# A minibinder at the surface of a Puniceicoccales phosphoribosyltransferase

The target was a phosphoribosyltransferase family protein from Puniceicoccales.

Target sequence: MANQEYLTWEEFGSMLDTLTEGAREIHASHTIDRVVGISRGGLPIGVVLSHRLGVPFTPVEVKSYGEDRKQGDIQCDTPEEVLTRCKGHVLLVDDLADSGKTSDYLMSRLKALTQPEVTIATLYYKPTSIVRPQLYVKETSSWIIFPWEG

Starting binder sequence: MRVIVFQLSEDLFVVTFIVDAGVEIDSASYDEAGVGDNVEILDAPPEYEISEDRIEFAALVRRLPQ

All structures and effects on binding here were computed, not measured, and reflect how a structure prediction model judged the interface.

## The binder's contacts near target H51

Round 1 changed the starting binder, the current lead, by Y to F at position 30, D to M at position 43 and A to S at position 44. Predicted binding was greatly reduced. Methionine still lay against target V48 and H51 but lost the aspartate's hydrogen bond to H51, which instead formed a backbone hydrogen bond with binder S44. Position 30 stayed off the interface. The pose shifted, separating binder F6 from target S39 and P59 and breaking binder Q7's backbone hydrogen bond to target R40.

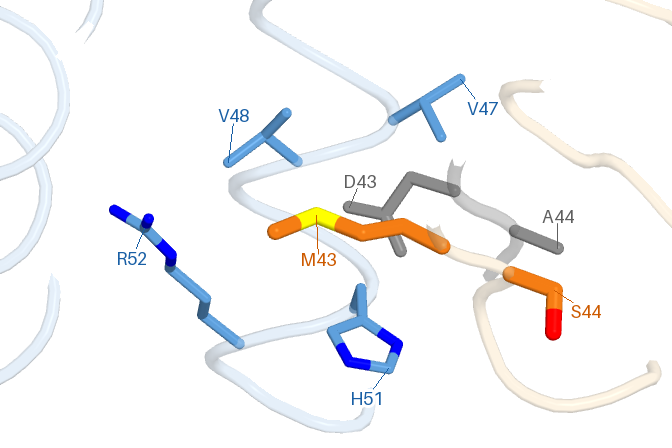
D to M at position 43 and A to S at position 44, with old side chains gray, new ones orange, and target V47, V48, H51 and R52 blue. Only one of the repeated predictions is pictured each time, with dashes for its possible hydrogen bonds; the text counts only contacts that most of the models share.

Round 2 combined Q to K at position 7, A to G at position 44 and A to S at position 58, and underperformed badly in silico. Lysine preserved the backbone bond to target R40, and serine gained one to target H51. However, binder P45 left target V47, S50 and F57, a loss that may have outweighed the new bond.

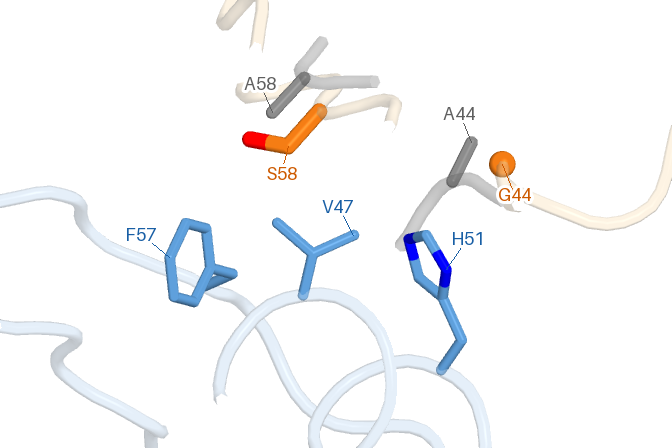
A to S at position 58 and A to G at position 44, with target V47, H51 and F57.

## Binder position 8 and the patch around target P44

With L to F at position 8 and A to L at position 58, the round 3 variant was expected to be a much weaker binder. Phenylalanine kept leucine's contacts with target R40, L43 and P44 and added W148, while binder L58 met target F57 and P59. The added bulk may have displaced other contacts, since binder Q7 lost its bond to target R40 and binder P45 left target F57.

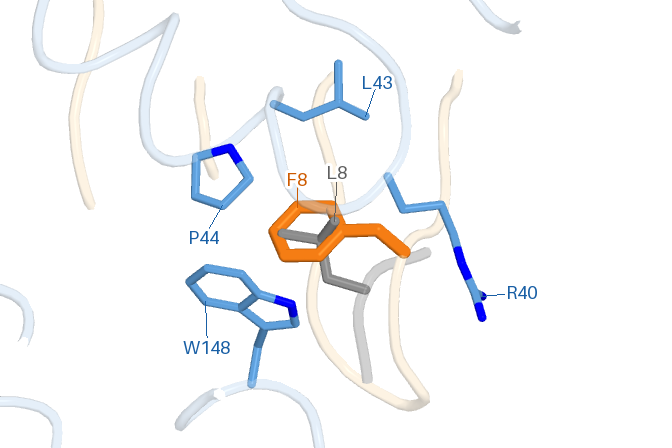
L to F at position 8, with target R40, L43, P44 and W148.

Round 4 tried L to E at position 8 and D to L at position 43, and predicted binding fell steeply. The variant could not be placed reliably. A charge beside nonpolar target L43 and P44 could be costly, as could removing the group that hydrogen-bonded to target H51.

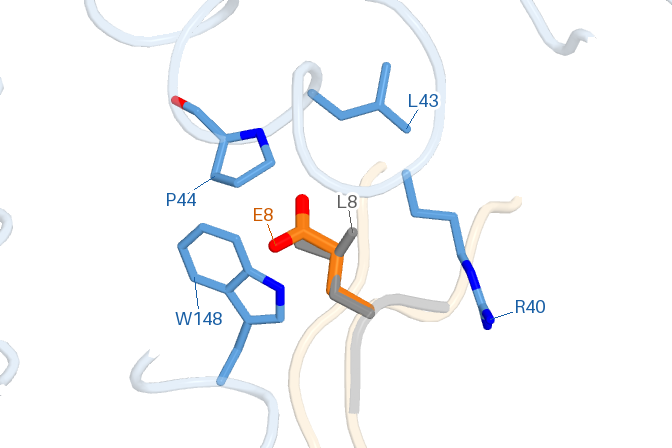
L to E at position 8, overlaid on the current lead's pose, with target R40, L43, P44 and W148.

Round 5 paired L to V at position 8 with E to L at position 56 and fell far short in silico. The shorter valine touched target P44 and W148 but no longer R40 or L43. Binder L56 only grazed target F57 and V82, where glutamate had formed a salt bridge to target R85. A new backbone bond from binder E49 to that arginine apparently did not compensate.

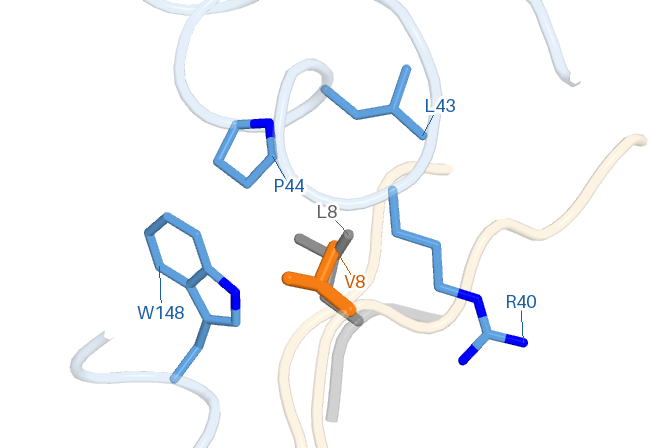
L to V at position 8, with target R40, L43, P44 and W148.

## The surface from target R85 to H51

Round 6 introduced I to V at position 18 and E to R at position 56, sharply reducing predicted binding. Valine gave up a marginal contact with target R85, and the salt bridge to R85 became a probably repulsive meeting of positive charges. Binder Y48 also lost its hydrogen bond and packing with target R34.

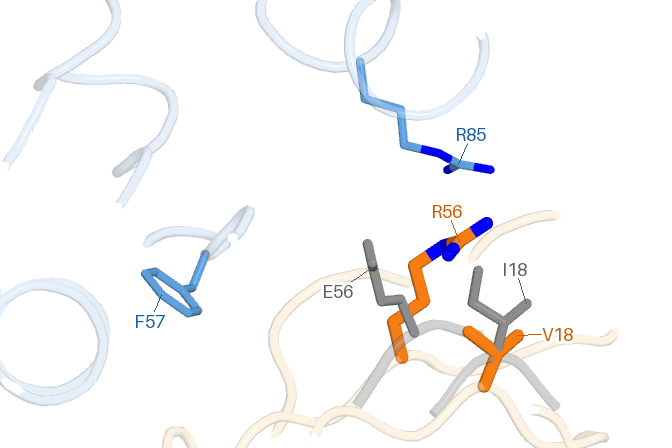
E to R at position 56 and I to V at position 18, with target F57 and R85.

In round 7, Q to N at position 7, P to R at position 46 and E to D at position 56 gave a much weaker predicted binder. No dependable pose emerged. Aspartate kept the charge but may have been too short for target R85, and losing the proline beside target G54 may have loosened the binder's loop.

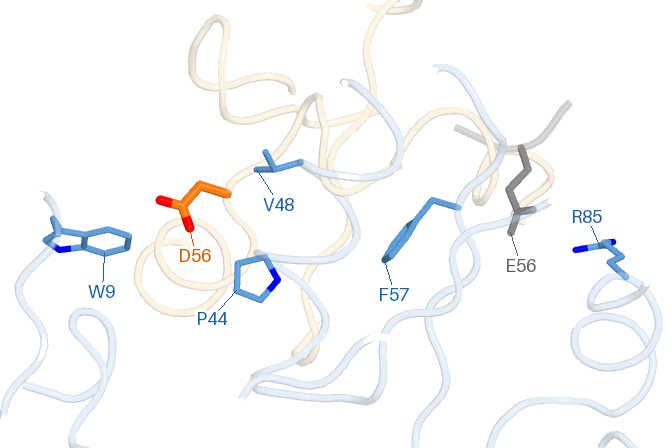
E to D at position 56, overlaid on the current lead's pose, with target residues including F57 and R85.

Round 8, with D to V at position 43 and P to F at position 46, underperformed by a wide margin in silico. Valine met target V47 and H51 but could not supply aspartate's hydrogen bond. Phenylalanine rested on target G54 as proline had, yet neighbouring binder P45 came away from target V47, S50 and F57, suggesting an unseated loop.

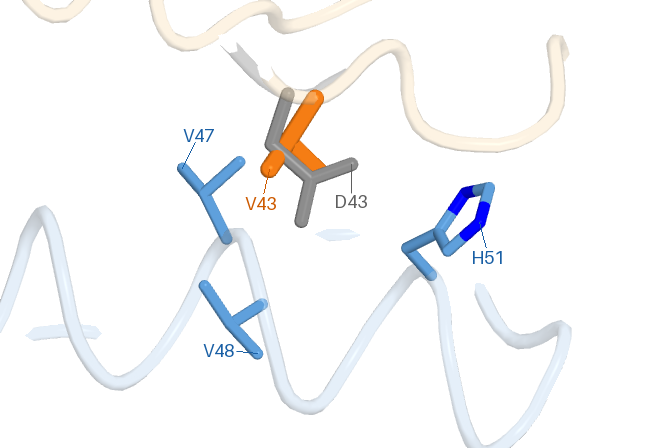
D to V at position 43, with target V47, V48 and H51.

Round 9 brought I to F at position 18, A to M at position 44 and R to N at position 54. Predicted binding was reduced. Phenylalanine pressed against target R85, which asparagine only brushed, and methionine had little contact with target H51. Binder E56 gained a salt bridge to target R34, and binder A58 engaged target H51 and F57, but binder P45 again lost its packing, perhaps the greater effect.

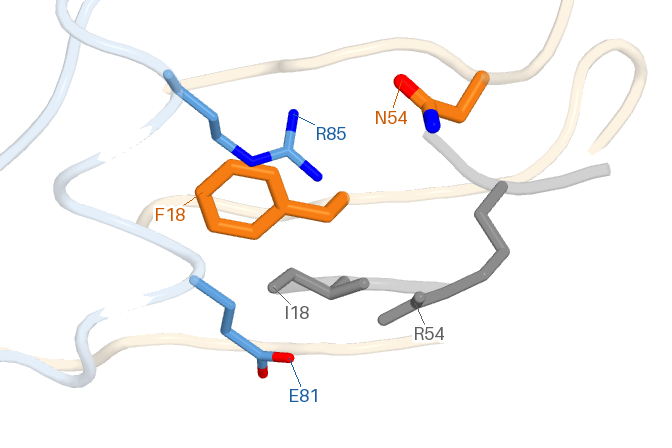
I to F at position 18 and R to N at position 54, with target E81 and R85.

## The binder's proline loop and the surrounding strands

Round 10 made S to M at position 9, P to L at position 46 and Y to Q at position 48, and predicted binding dropped heavily. The current lead's tyrosine had lain against target R34, P56 and R85, a broad contact that glutamine would probably struggle to replace. Without a trustworthy pose, the cause remained uncertain.

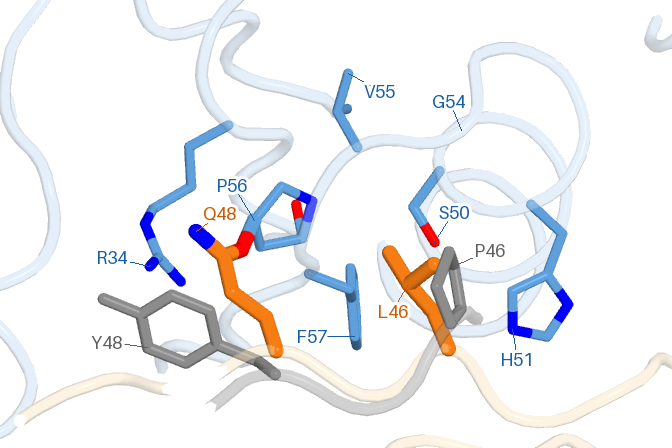
P to L at position 46 and Y to Q at position 48, with target residues including R34, G54 and P56.

Round 11 combined F to L at position 6, I to T at position 50 and R to A at position 54, and was expected to yield a far weaker binder. Its placement was unresolved. The smaller side chains may have covered less of target S39, L43 and P59 from position 6, and less of target R85 from position 50.

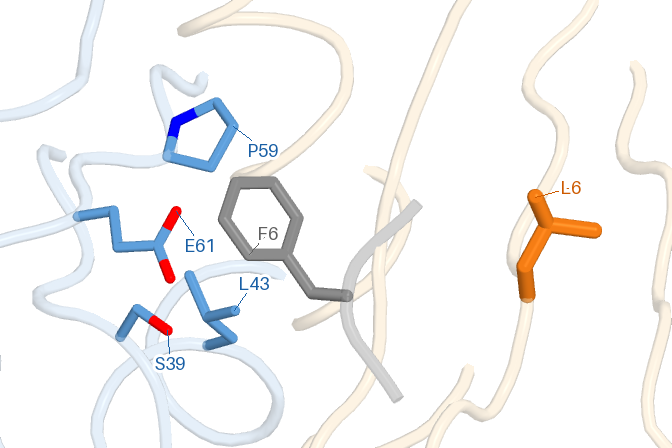
F to L at position 6, overlaid on the current lead's pose, with target S39, L43, P59 and E61.

Q to Y at position 7 and P to L at position 45 greatly reduced predicted binding in round 12. Again there was no reliable pose to interpret. Proline's ring had fitted against target V47, S50 and F57 while restraining the backbone, a restraint leucine cannot offer.

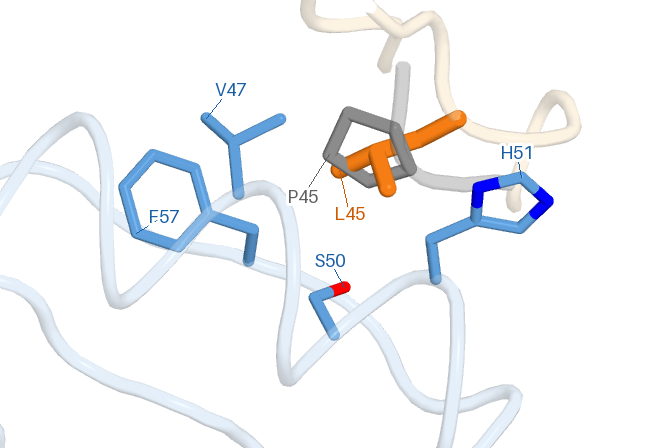
P to L at position 45, with target V47, S50, H51 and F57.

## The binder's first two strands and target R40 to V47

Round 13 tested L to Q at position 8, A to L at position 44 and P to M at position 45, and underperformed in silico. Glutamine retained target R40 and P44 but not L43, leucine merely skimmed target H51, and methionine kept only target F57 among proline's partners. Binder Y48 also parted from target R34. Together, these losses may have outweighed new packing on target P44, H51 and W148.

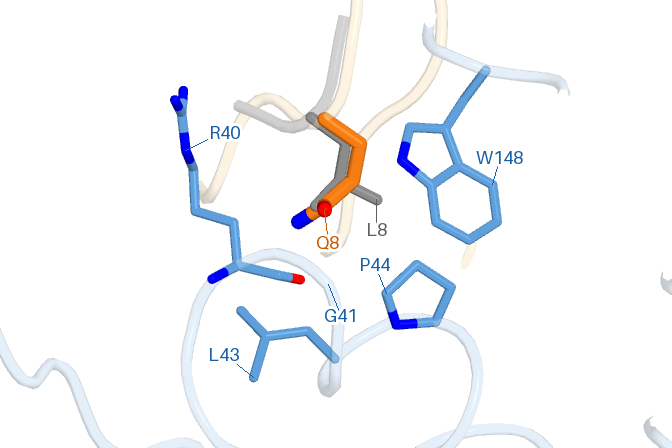
L to Q at position 8, with target R40, G41, L43, P44 and W148.

For round 14, V to L at position 14 and A to P at position 44 left predicted binding far lower. The complex could not be modelled with confidence. Leucine may have crowded valine's place against target L43 and V47, or a third consecutive proline may have distorted the binder's loop.

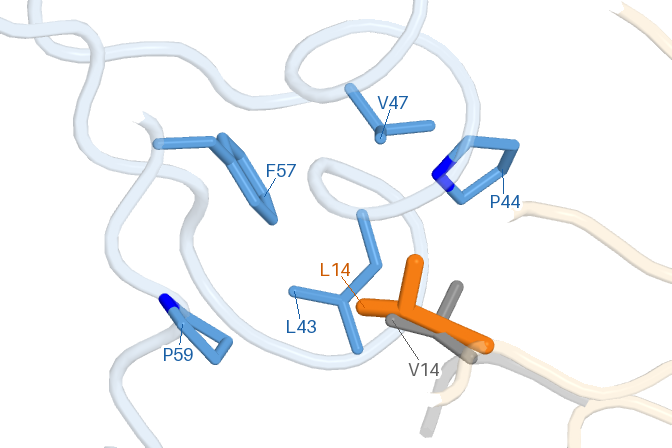
V to L at position 14, with target L43, P44, V47, F57 and P59.

Round 15 paired L to M at position 8 with A to S at position 44, and predicted binding improved. Methionine kept target R40 and P44 and exchanged L43 for W148, while serine, like alanine, only grazed target V47 and H51. Binder V14 moved from target V47 to P44, binder P45 traded target V47 and F57 for H51, and binder Y48 hydrogen-bonded to the backbone of target G54. A flexible, nonpolar chain at position 8 may have let the interface settle, though neither mutation was tested alone. Both were carried forward, replacing the starting binder as the current lead.

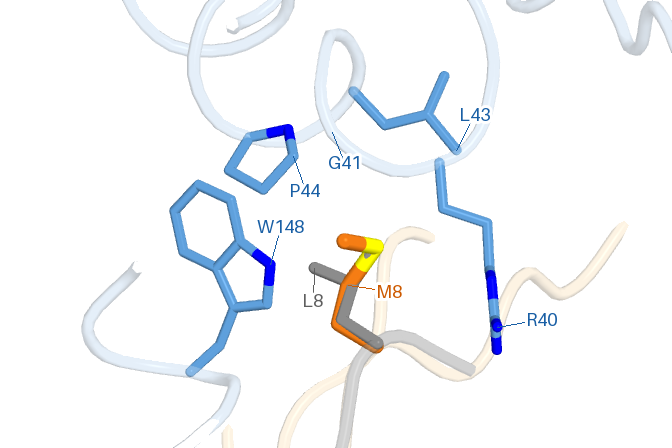
L to M at position 8, with target R40, G41, L43, P44 and W148.

Round 16 introduced F to N at position 6, Q to R at position 7 and G to D at position 22, and outperformed the current lead in silico. Asparagine touched only target L43, giving up S39 and P59. Arginine kept the backbone bond to target R40, and position 22 remained off the interface. These local contacts did not explain the gain, which may have arisen elsewhere: binder I4 took up target P59, binder R2 reached target P79, and binder R54 formed a salt bridge with target E81. This variant became the current lead.

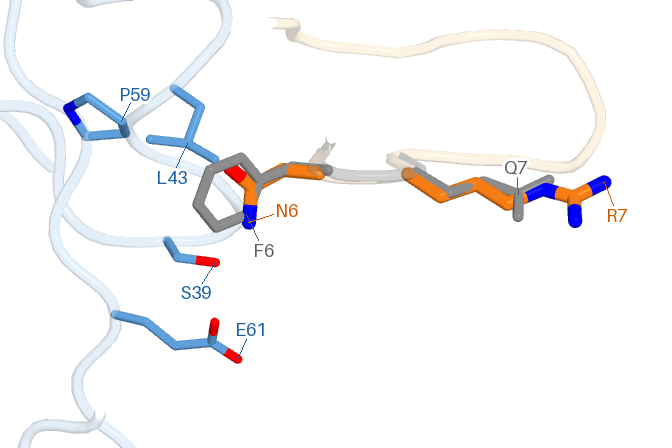
F to N at position 6 and Q to R at position 7, with target S39, L43, P59 and E61.

## The proline loop and the charges around target R85

Round 17 applied S to G at position 44, P to L at position 45 and I to L at position 50. The variant was expected to bind much more weakly. Glycine made no lasting contact, and binder L45 gained a backbone bond to target H51 but lacked the proline's packing on target V47 and S50 in the current lead. Position 50 switched from target R85 to P56. Binder R54 lost its bridge to target E81 and ended up near target R85, probably adding repulsion.

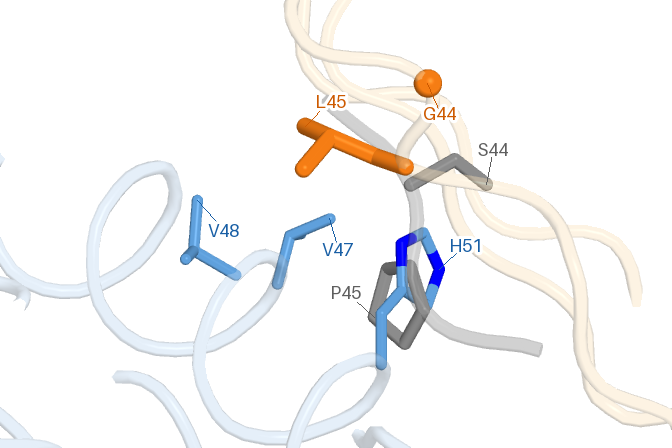
P to L at position 45 and S to G at position 44, with the earlier binder overlaid on the new pose beside target V47, V48 and H51.

Round 18 tried R to L at position 7, P to L at position 46 and E to K at position 56, and underperformed severely in silico. No credible pose was found. In the current lead, E56 bridged target R34 and R85, so lysine would plausibly be repelled, as arginine seemed to be in round 6.

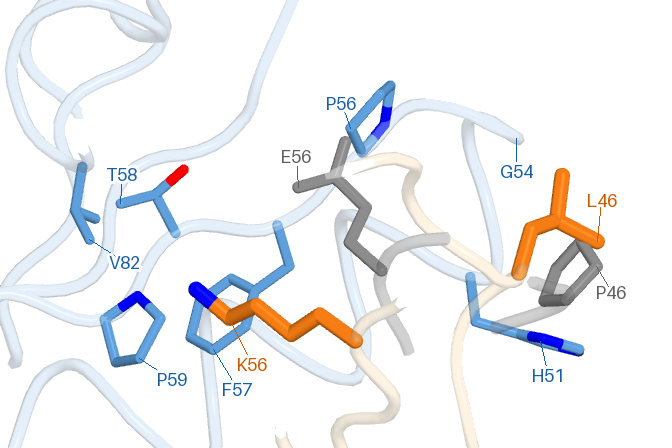
E to K at position 56 and P to L at position 46, with target residues including H51, G54, F57 and V82.

## The interface as a whole

The best design came from round 16 and carried N6, R7, M8, D22 and S44. It had a confidently modelled interface and was expected to be a much stronger binder than the starting design.

Final binder sequence: MRVIVNRMSEDLFVVTFIVDADVEIDSASYDEAGVGDNVEILDSPPEYEISEDRIEFAALVRRLPQ

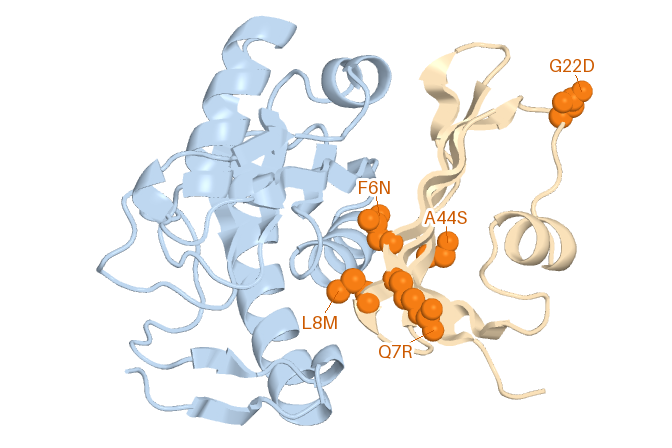
The final complex, with the target pale blue, the binder pale orange and side chains that differ from the start as orange spheres.

Because mutations always came in groups, preferences at single positions remained inferences. On the binder's first two strands, the predictions favored flexible, nonpolar methionine at position 8 against target R40, P44 and W148, supported by compact V14 on target L43 and P44, L12 on target W9, and I4 and T16 on target P59. Binder position 7 bonded to target R40 through the backbone with several side chains, and position 6 did not need an aromatic ring.

Further along the binder, they favored a hydrogen-bonding aspartate at position 43 for target H51, prolines at positions 45 and 46, and tyrosine at position 48 to pack and hydrogen-bond along target G54 to P56. Isoleucine at position 50 covered target R85. Charges were best matched by binder E56 facing target R34 and R85, and binder R2 and R54 facing target E81.

The predictions disfavored binders with a positive, nonpolar or shortened side chain at position 56, a nonpolar one at position 43, or either loop proline replaced. The same went for aromatic, beta-branched or polar residues at position 8, and for new contacts gained at the price of lifting binder P45 off the target.